The target was oxygen-independent coproporphyrinogen III oxidase from Enterobacteriaceae, possibly a single domain of it: MCSIIYARKVFNRLSMGVQDFNKEVQRLVNREQDEELIFMLLNHARNIGFTSTNIDLIYGLPKQTPESFAFTLQRVTELNPDRLSVFNYAHLPTLFAAQRKIKNTDLPSAQQKLDILQETIVSLTQAGYQFIGMDHFARPDDELAVAPARRRATP

The starting design was a 66-residue minibinder: SYESILELFEEAFEEIKNIEDKEEKRKHFTRLKKLIQLLADNPKDPEFRKKLIKMREDVIEELKKQ

Predicted structure:
């Protein structure tokens, strides 16, 4: 009797690449987005049965500060996604032509990035997300957060 | 990728070493140690964790010099 919980490998998870809600940051990385549209897409996905929603953010973007990113975190928390992914910005202008317009002097220093990362962990943890490693946060009842360390368990 | 995080931590480590004010330097190394530990407690990759532990040891050695 195989329950084949395996039939539940359905692609019913939504991930949305927000990166940052700060308008100057969005303009500098050419990723201007309508926050209301993101809210509507998130709600629609929930209504049609997506079991998990994720928002991608990037810290270390040009002109980003701990203060401006704290505002973005507040807005994202209000959207209440099931998961958050908060990636470190990779500035690779030799590989990505769109990044060549970004001045190195506009990028946060390593210590400013640490400030942003620390604020991110504190803010999302206080909002009820669990930090589940490297760059992922999830609600306590999300599949990612409750995944056991069973990969290490041996009989 | 975890290489990007390691590069960030390595760059921050060198920046903190060059801080002249000892109290400020100690404050920043303490924060870096905490961040490294948080990531090491939640590893997805054993090689990443191993490198994080080594970096934490380096930070601890710098804190002892203060």

The site comprised a target helix running from Ala110 to Ile121, the strand residues Tyr59, Asn88 and Phe131, and the loop residue Met134. The binder met it mainly through the first two of its three helices. All structures and binding effects described here were predicted by computation, not measured.

Round 1 introduced F9K and I16V into the starting design, and predicted affinity fell sharply. Binder Phe9 had rested on target Leu114 and Leu117, and Ile16 on target Gln111. The variant could not be placed reliably. A charge beside two leucines was a plausible cause, although the shorter valine may have contributed.

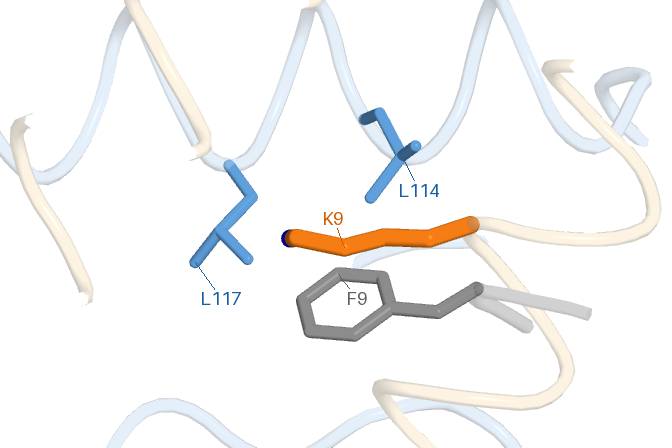
F9K beside target Leu114 and Leu117, with the old side chain gray, the new one orange and target residues blue. Here and below, any dashes link polar atoms that lie close in one sampled model; some don't hold up in repeat predictions, and the text doesn't count them.

In round 2, E11D with L38Y was predicted to be damaging. Binder Glu11 had lain against target Ala110, and Leu38 against target Ile121. No dependable pose emerged. Aspartate's weaker helix propensity or tyrosine's bulk could have been responsible.

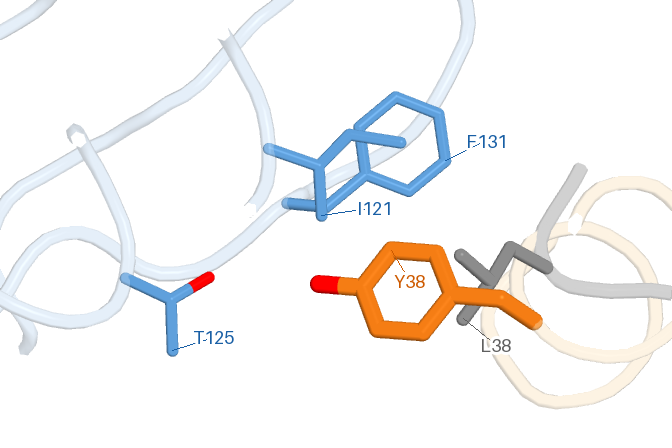
L38Y with target Ile121, Thr125 and Phe131.

Round 3 paired E15S with L38F, leaving the design far less likely to bind, by the model. Binder Glu15 had hydrogen-bonded to the backbone of target Gln111, probably beyond serine's reach. The pose was uncertain, but a second setback with a ring at position 38 also hinted at limited room there.

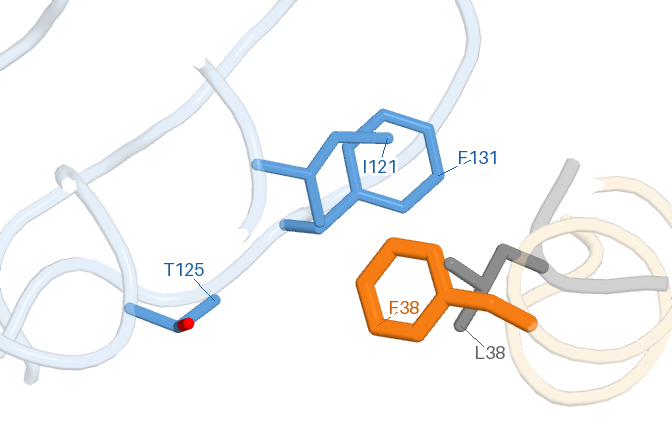
L38F near target Ile121, Thr125 and Phe131.

The round 4 mutations, Y2P and K34R, were predicted to be tolerated, without benefit, and were not kept. Binder Pro2 met target Met134 as tyrosine had, while Arg34 only grazed target Gln118. Proline is generally accommodated in a helix's first turn.

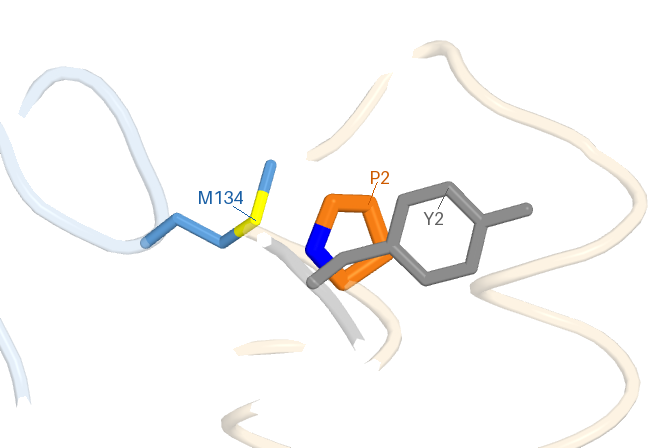
Y2P beside target Met134.

With I5Q and N42H in round 5, predicted affinity rose substantially, and the variant became the running best. Binder Ile5 had contacted target Met134, whereas Gln5 hydrogen-bonded to target Tyr59. In a binder loop, His42 settled against target Phe131, which Asn42 had only brushed. Binder Arg31 also gained a hydrogen bond to target Gln118. Both an amide partner for tyrosine and a ring against phenylalanine made chemical sense, but their contributions could not be separated.

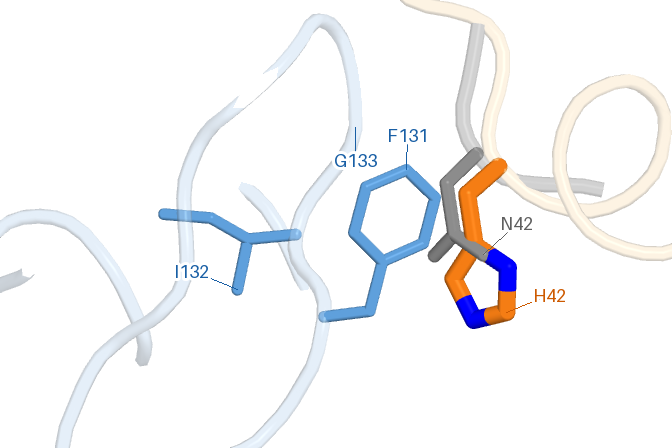
N42H with target Phe131, Ile132 and Gly133.

Round 6 tested A12Y and R31M, which together were expected to hurt badly. Binder Ala12 had sat against target Leu114, while Arg31 had formed a salt bridge with target Asp115 and hydrogen bonds to Gln111 and Gln118. Without a reliable pose, crowding by the much larger tyrosine remained only a possible explanation.

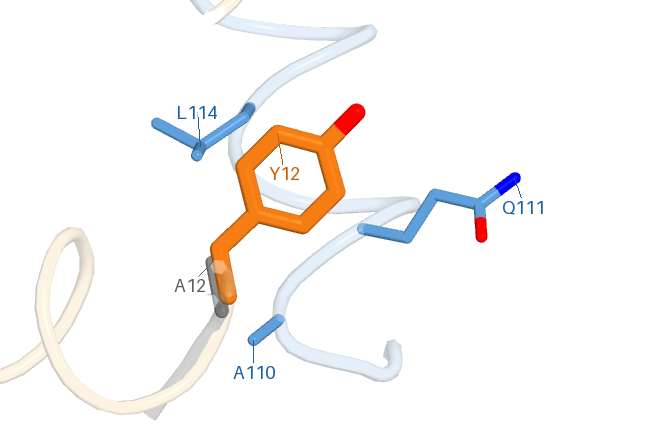
A12Y among target Ala110, Gln111 and Leu114.

Predicted affinity was much lower after R31H and K44F in round 7. Binder His31 hydrogen-bonded to target Asp115 and Gln118 but lacked arginine's salt bridge and packing. Binder Phe44 touched target Ile132 as well as lysine's partner, Gly133. Elsewhere, contacts with target Asn88, Phe131 and Met134 were lost, suggesting that the binder had shifted.

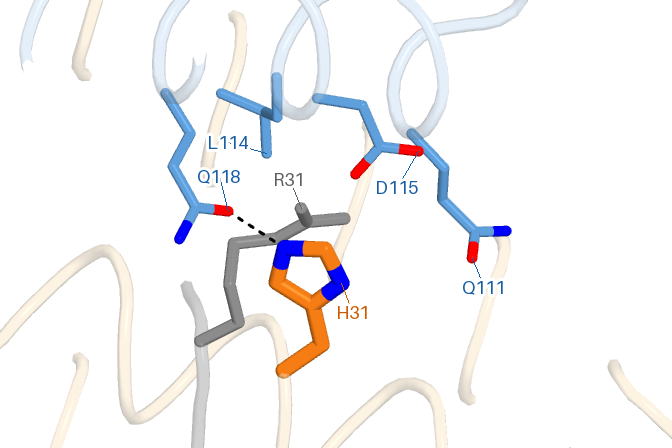
R31H with target Gln111, Leu114, Asp115 and Gln118.

In round 8, R31K and I60V left predicted affinity about level, so the running best stood. Binder Lys31 preserved the salt bridge to target Asp115 but not arginine's hydrogen bonds. Binder Leu32 took up contact with target Leu114, perhaps compensating. Position 60 made no lasting target contact with either side chain.

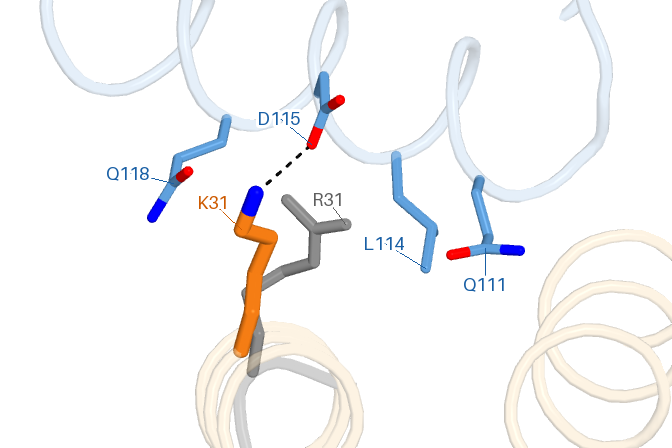
R31K with target Gln111, Leu114, Asp115 and Gln118.

Round 9 combined E15I and K44Y and was predicted to be severely damaging. Binder Glu15 had hydrogen-bonded to the backbone of target Ala110 and Gln111, at the start of the helix, where a carboxylate is well suited. Isoleucine cannot make such bonds. However, the pose was unresolved, and a ring replacing binder Lys44 beside target Gly133 was again suspect.

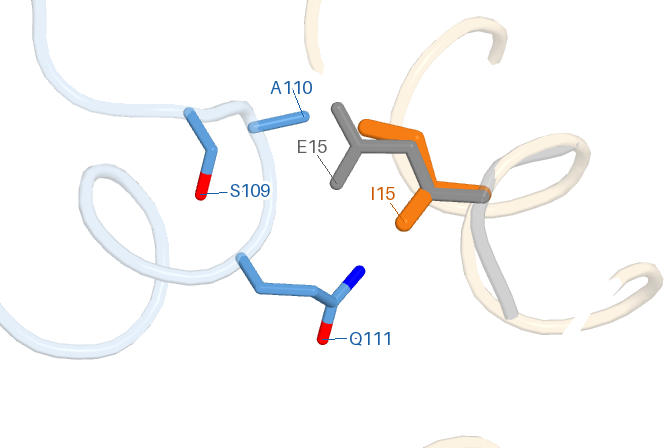
E15I laid onto the earlier design's pose, with target Ser109, Ala110 and Gln111.

L8I and E15K, in round 10, made binding far less likely, by the model. Binder Leu8 had nestled among target Tyr59, Ala110, Lys113 and Leu114. The variant had no trustworthy placement. Isoleucine's branching may have fitted this pocket poorly, and lysine would have brought a positive charge to the positive end of the target helix.

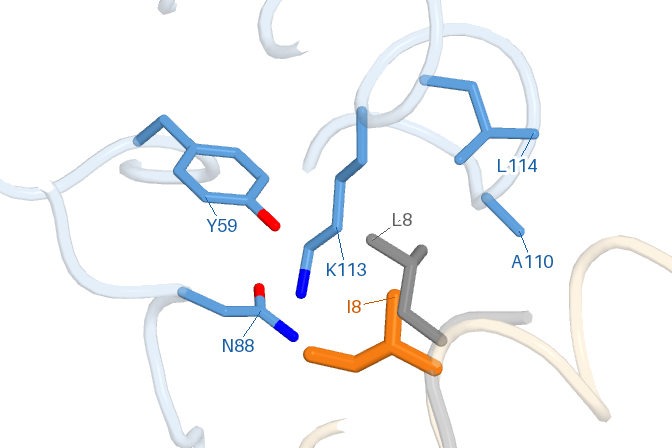
L8I laid onto the earlier design's pose, with target Tyr59, Asn88, Ala110, Lys113 and Leu114.

Round 11 brought Y2Q and H28E, which were predicted to be advantageous and were carried forward. Binder Gln2 kept the contact with target Met134, while Glu28 gave up histidine's hydrogen bond to target Gln111. Binder Arg31 gained a bond to that residue's backbone and packing against target Asp115. The mutated residues' own contacts did not explain the gain.

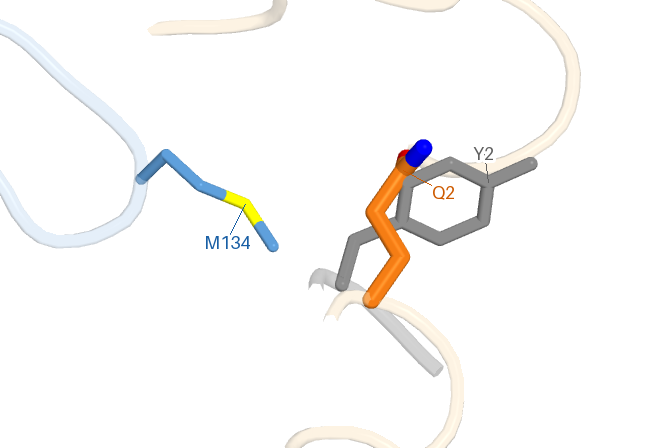
Y2Q beside target Met134.

After L8A and E28M in round 12, predicted affinity fell steeply. No reliable complex was obtained. Binder Glu28 had only skimmed target Gln111, so the likelier cause was that alanine underfilled the pocket occupied by Leu8.

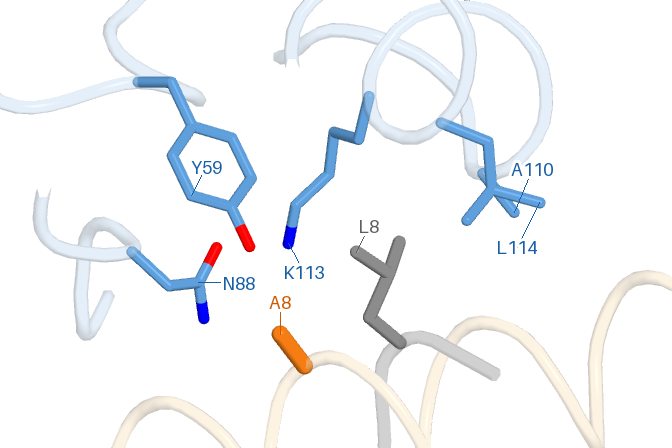
L8A among target Tyr59, Asn88, Ala110, Lys113 and Leu114.

In round 13, E11I with I19L was expected to hurt. Binder Ile11 lay more closely against target Ala110 than glutamate had, and position 19 remained marginal to target Gln111. Binder Glu15, however, lost its hydrogen bond to the Ala110 backbone, which may have outweighed the added packing.

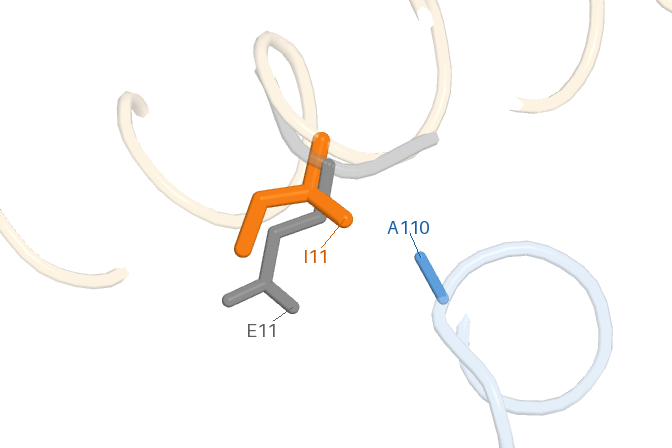
E11I beside target Ala110.

Round 14 tried S4Q and R31M, which changed predicted affinity little and were not retained. Binder Gln4 lost serine's hydrogen bonds to target Asn88. Binder Met31 still lay across target Leu114, Asp115 and Gln118, without arginine's polar bonds, and Glu15 gained a hydrogen bond to target Ser109. The salt bridge thus seemed dispensable, pointing toward A12Y as the main problem in round 6.

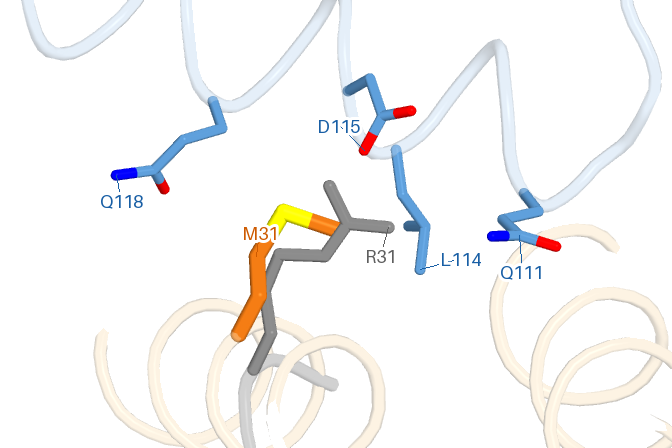
R31M with target Gln111, Leu114, Asp115 and Gln118.

F13S and L39F gave higher predicted affinity in round 15, and both entered the running best. Binder Leu39 had contacted only target Phe131, whereas Phe39 reached Leu117, Phe131 and Met134. Position 13 stayed off the interface. Better coverage of this hydrophobic patch was the probable reason, although L39F was not tested alone.

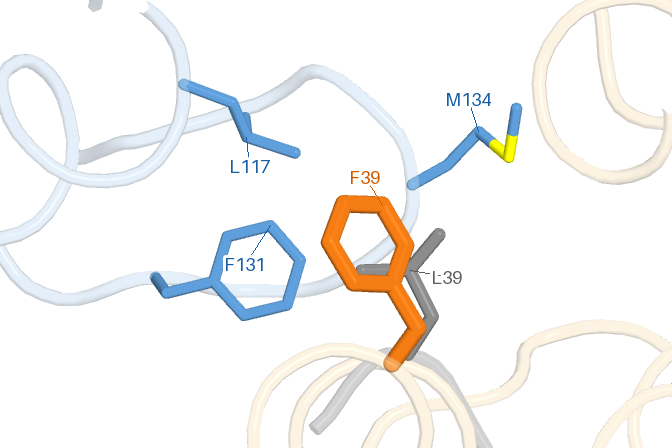
L39F with target Leu117, Phe131 and Met134.

In round 16, K27R and R31K were predicted to be tolerated but no better, and were set aside. Binder position 27 had no stable target contact before or after. Binder Lys31 again kept the salt bridge to target Asp115 while Leu32 picked up target Leu114, echoing round 8.

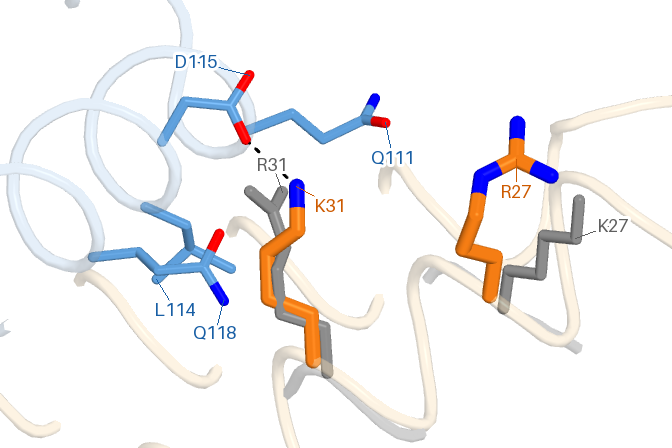
R31K and K27R with target Gln111, Leu114, Asp115 and Gln118.

Round 17 introduced S1D and L8A, and predicted affinity was lower. Binder residue 1 remained at the fringe of target Met134 and Asp135. Binder Ala8 lost target Tyr59 and Leu114 and only grazed Asn88, Ala110 and Lys113. New contacts elsewhere, including binder Phe9 on target Leu117, apparently did not make up for the vacated pocket.

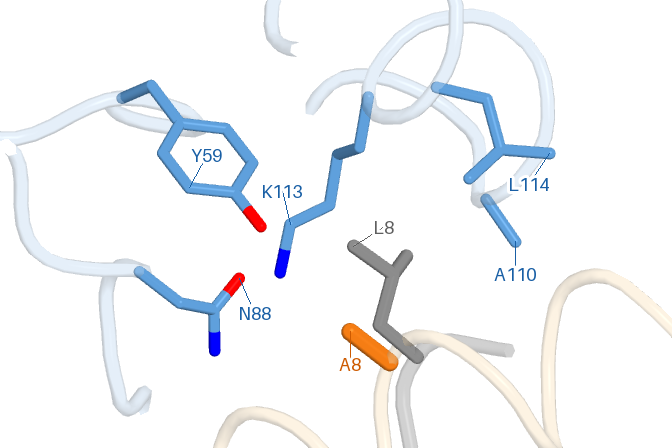
L8A with target Tyr59, Asn88, Ala110, Lys113 and Leu114.

The best design overall came from round 15. It carried Y2Q, I5Q, F13S, H28E, L39F and N42H, with a confidently modelled interface and much higher predicted affinity than the start: SQESQLELFEEASEEIKNIEDKEEKRKEFTRLKKLIQLFADHPKDPEFRKKLIKMREDVIEELKKQ

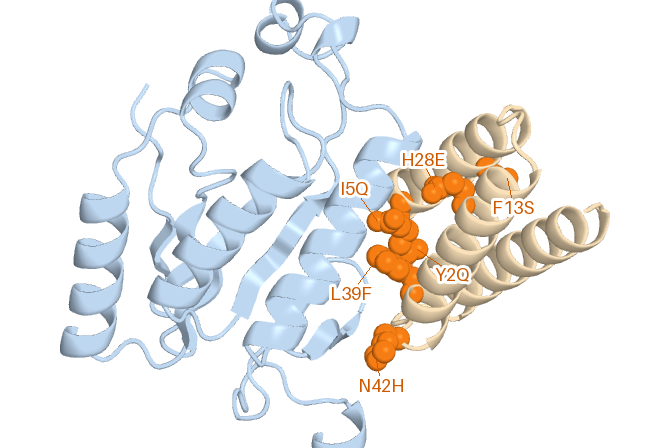
The final complex, with the target pale blue, the binder pale orange and side chains that differ from the start as orange spheres.

Against this target, the predictions favored a binder with leucine at position 8, filling the pocket between target Tyr59 and the helix, and with hydrophobic Phe9 and small Ala12 against target Leu114. They favored Glu15 at the target helix's exposed backbone, Gln5 near target Tyr59, and the rings of Phe39 and His42 around target Phe131. Binder position 31 accepted long, flexible arginine, lysine or methionine near target Asp115, and position 2 was permissive. Because mutations came in pairs, these assignments were inferences. With that caveat, the predictions argued against shrinking binder Leu8, charging position 9, enlarging Ala12, replacing Glu11 or Glu15, and placing histidine at 31 or aromatic rings at 38 or 44.